User: My target is a Tetracyclin repressor-like C-terminal group 31 domain-containing protein from Burkholderiales. How does this 64-residue minibinder sit on it?

Target: MTKDRKTTVADAALELLATAGARGLTHRAVDAFAGLPPGSTSSCCRTRLDLVALALNRHAARNLEDLKDDAERLAAARPSLDSFIDTLAGRLDDWMSPAKRSRVVAQIEIFIIASREPSLQKVVEDLHQRFVDATVAALDRLGIKDPKNVATGLIATVNGILLGQVVNSQMRPSRKACRLILLRAVTGAA

Starting design: MGFFFFPFLVYDEDGKKDYIVIIYVSVNDDGDAVATVEVYEVIDGKLKKVDETSTTHPNPDNDN

Modelled complex:
Amino acid sequence: MTKDRKTTVADAALELLATAGARGLTHRAVDAFAGLPPGSTSSCCRTRLDLVALALNRHAARNLEDLKDDAERLAAARPSLDSFIDTLAGRLDDWMSPAKRSRVVAQIEIFIIASREPSLQKVVEDLHQRFVDATVAALDRLGIKDPKNVATGLIATVNGILLGQVVNSQMRPSRKACRLILLRAVTGAA
Amino acid sequence: MGFFFFPFLVYDEDGKKDYIVIIYVSVNDDGDAVATVEVYEVIDGKLKKVDETSTTHPNPDNDN
């Protein structure tokens, strides 16, 4: 099956974000990267913000596939603290693999762009709050005391693991180390 | 901040059922950012989607 024009443009935009950052993401650079005639990207994305939004949408779709796979594994493993932590560690380990590492870089670039765009700031705040609320509810279900502060620490830990290995690949923890770091973030057992 | 989303285990008010929640962002055909929550009931180790809610965050330029 041949990709449609918007998918081709979105994939090129994501790769440019991952390799060249926000400054490298232009309509012209996308046309050149994707081997499209000049003006092709402008025909489907009028503005740079439209191009960023298309990249965001494609990125979210790819990650949603991973999240749904993880949810199926968690359901099959009978949800518990142990299976939740194992699922999360596996997700982080997969995203840090050579095949998906560029997705982590692109995500960081997209969210930094979004933090500076008034039209995207409210959705980022809404997503963050929903994510925090869901994390607190999960920790409370699991009997974790002070789940609001523990949730904040867990989220910061996840972000730190992913960002650290982008900056220095030798900081990538093994899956086992990842699991231990996450478990300590939730239980406080140092 | 919370850049990376992962599924969550939650349960109903009575603690009798397990749910898994997936949260994500998308952009609709009008260019508006959409925050979505999908809720799945866990039945015999499998997922059944039981709810989906979305909040649209309009791009001011698209409201014209």

Advisor: It lays its strands against the target's helices, while a phenylalanine-rich loop reaches nonpolar target residues such as Leu88, Phe131 and Leu162. Among the polar contacts, binder Asp18 forms a salt bridge with target Arg141. All structures and binding outcomes here are computed, not measured. Each step is compared with the parent, the best design so far.

User: What happens with Phe6 to Glu plus Ile20 to Val?

Advisor: The pair ranks worse. In the parent, binder Phe6 touches target Leu88 and Val158, and binder Ile20 rests on target Ala71, Leu74 and Ala75. The variant cannot be placed reliably, so a buried charge and thinner packing are only possible causes.

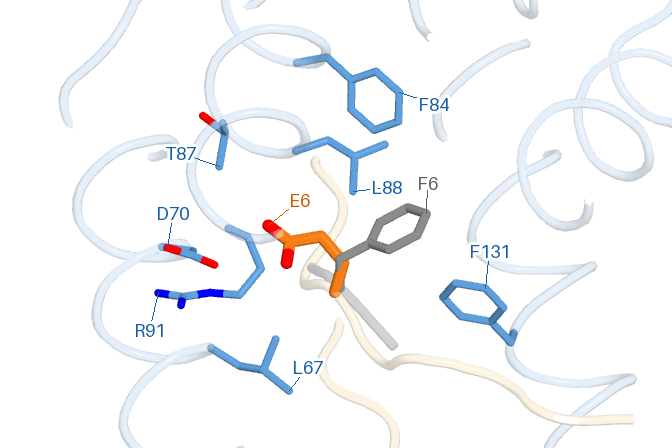
Phe6 to Glu is shown with the old side chain gray, the new one orange, and target residues including Leu88 and Arg91 blue. Only one of the repeated predictions is pictured each time, with dashes for its possible hydrogen bonds; the discussion ignores those that don't recur across predictions.

User: And Leu9 to Val with Ile22 to Arg?

Advisor: The predicted effect is strongly negative. Binder Leu9 only grazes target Ala138, whereas Ile22, on the binder's second strand, lies against target Leu67 and Lys68. The new arrangement is uncertain, but arginine may be unwelcome beside a leucine and another positive charge.

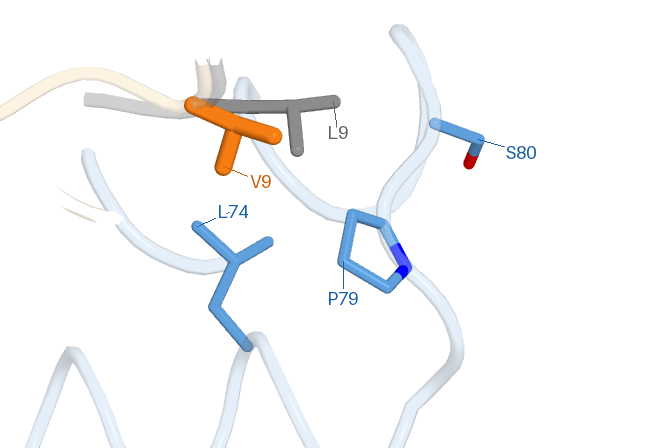
Leu9 to Val is overlaid on the parent's pose near target Leu74, Pro79 and Ser80.

User: What about Tyr24 to Leu?

Advisor: By the model, this variant is far less likely to bind. The second-strand tyrosine contacts target Leu64, and with leucine no dependable pose emerges. Being nonpolar is apparently insufficient here; the broad ring may matter.

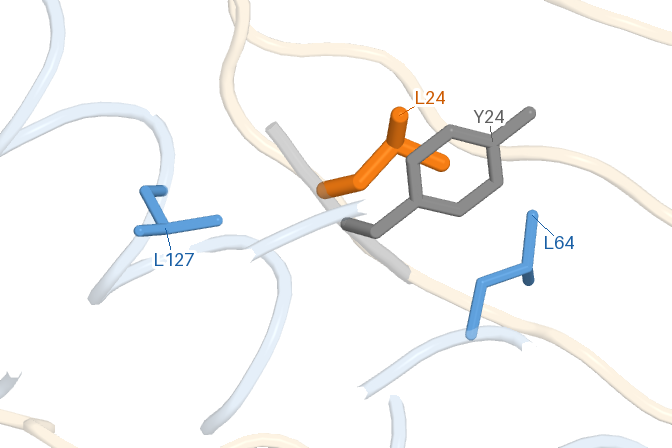
Tyr24 to Leu appears with target Leu64 and Leu127.

User: How does Ile22 to Gln fare alone?

Advisor: It ranks worse, so the starting design remains the parent. The variant's placement is unclear, but a polar amide probably cannot replace isoleucine's packing against target Leu67 and Lys68.

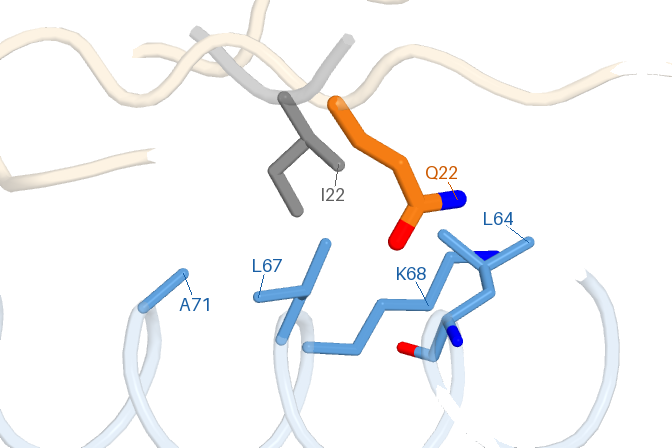
Ile22 to Gln is superimposed on the parent's pose beside target Leu67 and Lys68.

User: What does Tyr11 to Ser do?

Advisor: It ranks far better and becomes the parent. On the first strand, tyrosine leans against target Arg141, while serine hydrogen-bonds to it. The binder's loop adjusts too: Phe6 gains target Arg91, Pro7 gains target Leu74, and Phe8 trades target Phe84 for Ala138. The smaller side chain may let the binder settle more snugly.

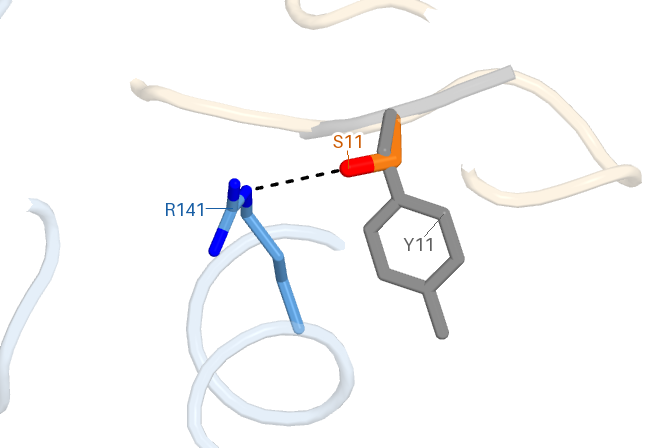
Tyr11 to Ser is drawn with target Arg141.

User: And Phe3 to Ile?

Advisor: The predicted effect is about neutral, and the parent stays. Both loop residues touch target Phe111 and make a backbone hydrogen bond with target Gln107. Isoleucine swaps packing on Gln107 for target Asn159, suggesting the ring is dispensable.

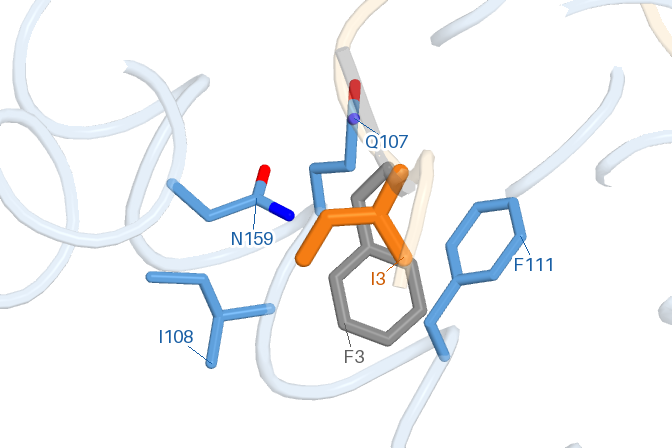
Phe3 to Ile sits among target Gln107, Phe111 and Asn159.

User: What about Val10 to Tyr with Ser26 to Asn?

Advisor: That step is expected to hurt. Binder position 10 shifts its contact from target Ala137 to Arg141, position 26 still only skims target Asn57, and binder Pro7 loses target Leu74. A bulky ring near that arginine may again be awkward, though neither mutation is isolated.

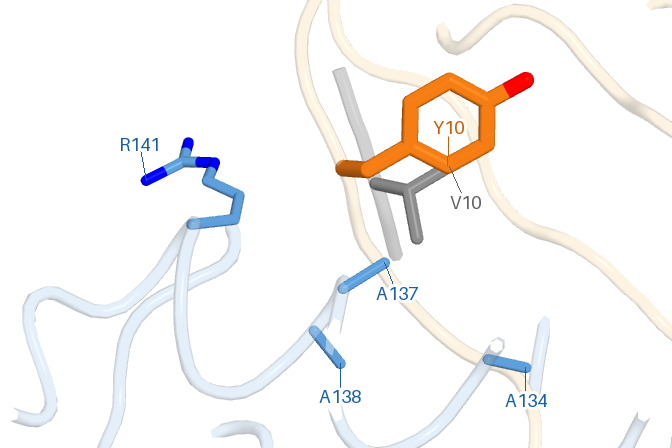
Val10 to Tyr is shown near target Ala137, Ala138 and Arg141.

User: How about Phe4 to Glu with Ile22 to Val?

Advisor: The variant is far inferior by the score. Binder Phe4 nestles against target Trp95 and Leu162; glutamate leaves them for target Leu127, perhaps because that nonpolar site disfavors charge. Valine keeps target Leu67 but loses Lys68, so either mutation could contribute.

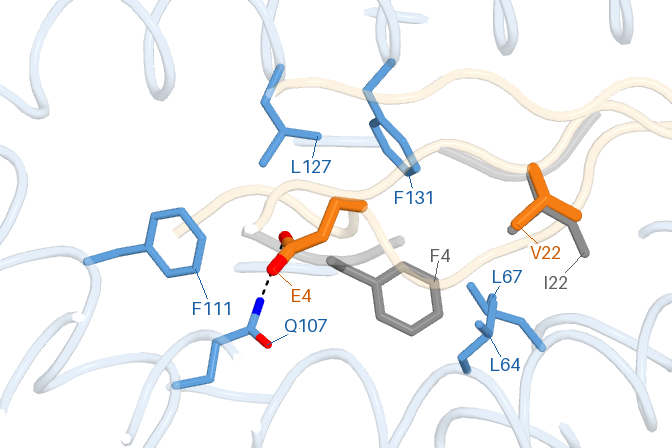
Phe4 to Glu and Ile22 to Val appear near target Leu67 and Leu127, with the parent overlaid on the new pose.

User: And Val27 to Ala plus Tyr40 to Asp?

Advisor: Together they rank far worse. Alanine still touches target Ala53 but lacks valine's backbone hydrogen bond with target Asn57. On the third strand, tyrosine hydrogen-bonds to target Lys68, which the shorter aspartate hardly reaches. Binder His57 also loses target Asp126, so several lost links may add up.

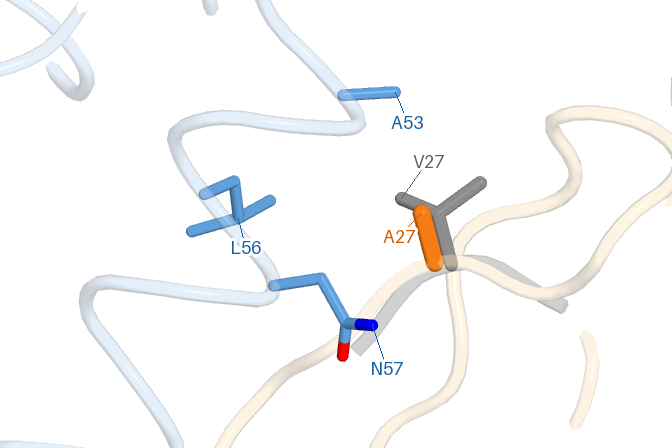
Val27 to Ala is pictured with target Ala53, Leu56 and Asn57.

User: What follows from Phe3 to Thr with Asp18 to Gln?

Advisor: Binding becomes much less likely, by the model. Threonine gives up target Phe111, contacting target Phe131 and hydrogen-bonding to target His128 instead. Neutral glutamine loses the salt bridge to target Arg141. That loss is a plausible cause, but the two effects cannot be separated.

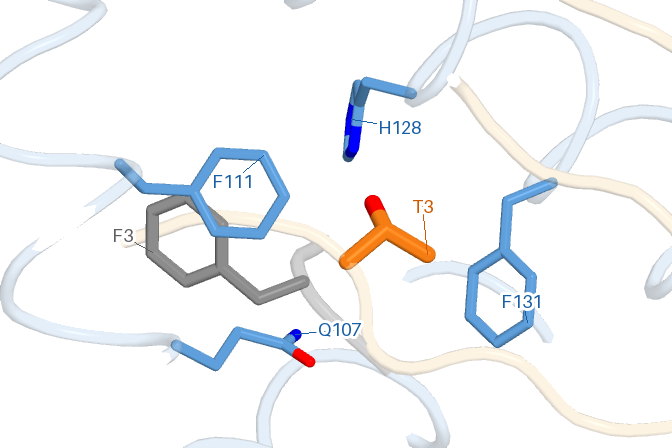
Phe3 to Thr is drawn among target Gln107, Phe111, His128 and Phe131.

User: What about Ile23 to Tyr?

Advisor: It is expected to hurt greatly. The second-strand isoleucine touches target Arg130, and tyrosine adds target Leu127, Phe131 and Ala134. However, binder Phe6, Leu9 and Val10 lose target Arg91, Arg141 and Ala137, respectively. The ring may wedge the surfaces apart.

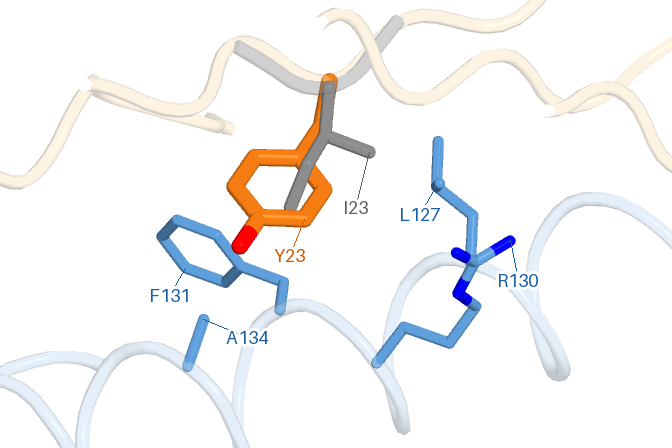
Ile23 to Tyr appears beside target Leu127, Arg130, Phe131 and Ala134.

User: And Asp61 to Ala?

Advisor: The ranking is essentially unchanged, so the parent is kept. This loop aspartate lies near the similarly charged target Glu117, while alanine makes no consistent contact. Any repulsion there seems unimportant.

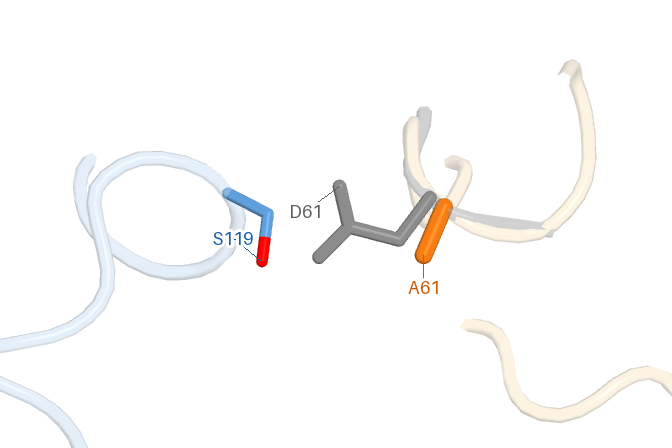
Asp61 to Ala is shown with target Ser119.

User: How do Pro7 to Ile and Val27 to Asn fare?

Advisor: Their predicted effect is strongly negative. Proline fits against target Leu67, Asp70, Ala71 and Leu74, and isoleucine retains only Leu67 and Asp70. Asparagine preserves valine's contacts, yet binder Ser11 and Asp18 lose their bonds to target Arg141, suggesting a wider shift.

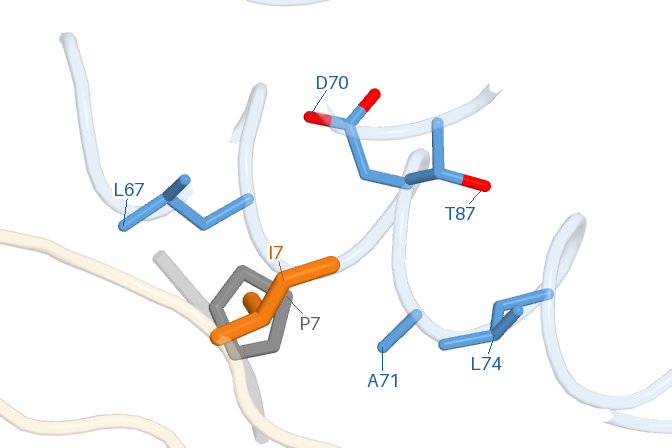
Pro7 to Ile sits near target Leu67, Asp70, Ala71 and Leu74.

User: What about Pro7 to Asp alone?

Advisor: It ranks far worse. Aspartate holds none of proline's contacts, and binder Phe6 loses target Arg91. Proline's compact, rigid ring may shape the loop in a way neither replacement can.

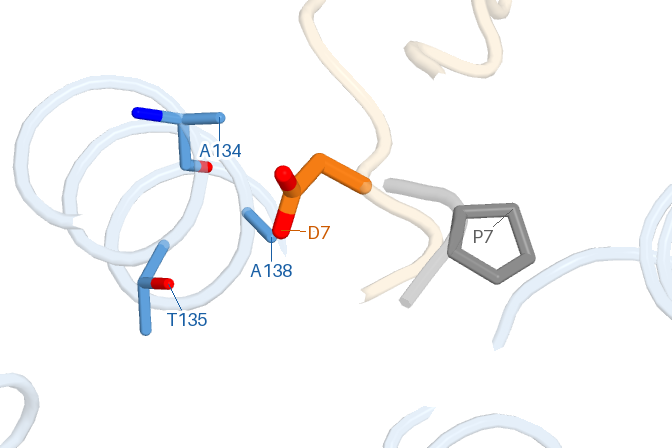
Pro7 to Asp is shown with target Ala134, Thr135 and Ala138, the parent laid onto the new pose.

User: And Val37 to Thr with Thr53 to Ile?

Advisor: This pair is superior by the score and carries forward. On the third strand, threonine replaces valine's packing against target Arg130 with a hydrogen bond. Binder position 53, previously without a stable contact, gains a backbone hydrogen bond with that arginine, as does binder Ala35. This polar network may explain the gain, though neither mutation can be credited alone.

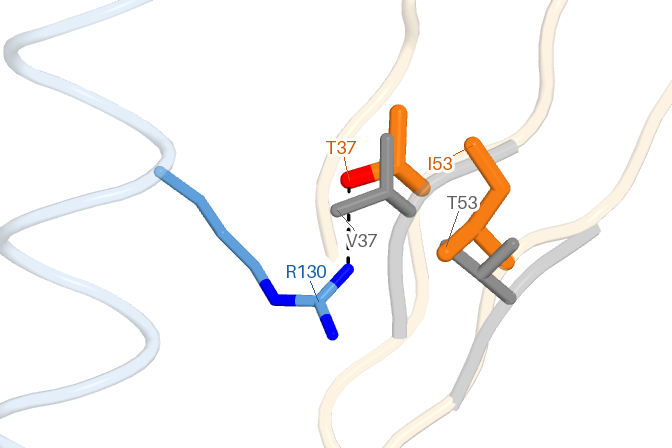
Val37 to Thr and Thr53 to Ile appear with target Arg130.

User: What about Gly2 to Phe with Phe5 to Asn?

Advisor: The predicted effect is positive, making this the parent. Glycine scarcely meets the target, whereas the new phenylalanine lies against target Leu127, His128 and Phe131. Asparagine keeps position 5's contact with target Leu67, and binder Phe3 gains target Ile108 and Asn159. The loop may now cover the nonpolar surface better, although the credit belongs to the pair.

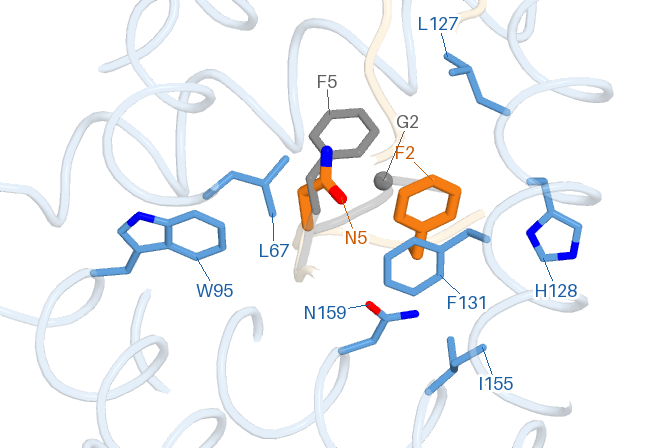
Gly2 to Phe and Phe5 to Asn are drawn with target residues including Leu67, Leu127, His128 and Phe131.

User: Which design ranks best overall, and what does this target want?

Advisor: The current parent does, ranking far better than the start with a confidently predicted interface. It carries Gly2 to Phe, Phe5 to Asn, Tyr11 to Ser, Val37 to Thr and Thr53 to Ile.

Final design: MFFFNFPFLVSDEDGKKDYIVIIYVSVNDDGDAVATTEVYEVIDGKLKKVDEISTTHPNPDNDN

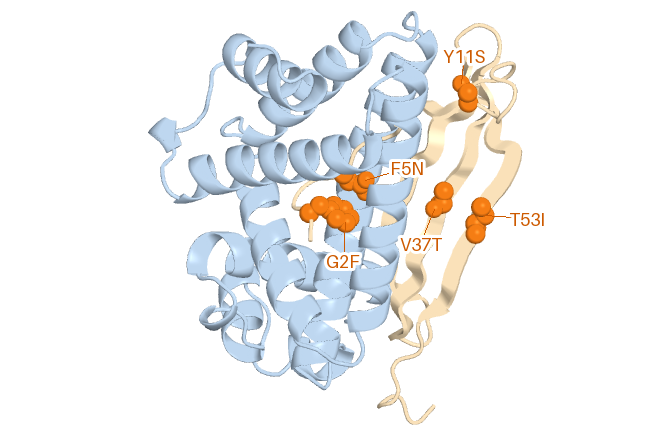
The whole complex shows the target pale blue, the binder pale orange, and side chains that differ from the start as orange spheres.

The predictions favor a largely nonpolar binder loop, with Phe2, Phe4, Phe6 and Phe8 against the target's helices and proline at position 7. Position 3 tolerates isoleucine as well as phenylalanine. Along the binder's second strand, they favor keeping Ile20, Ile22, Ile23, Tyr24 and Val27, with the most direct evidence at positions 22 to 24.

Around the target's arginines, they favor small polar partners: binder Ser11 and Asp18 for Arg141, and binder Thr37, alongside Ile53, for Arg130.

They disfavor tyrosine at binder positions 11 and 23, aspartate at 7, glutamine at 22 and leucine at 24. Charges at 4, 6 and 22, or losing the charge at 18, also look risky, though that evidence comes from paired mutations. Added bulk is favored only where it appears to fill free space without displacing neighboring contacts.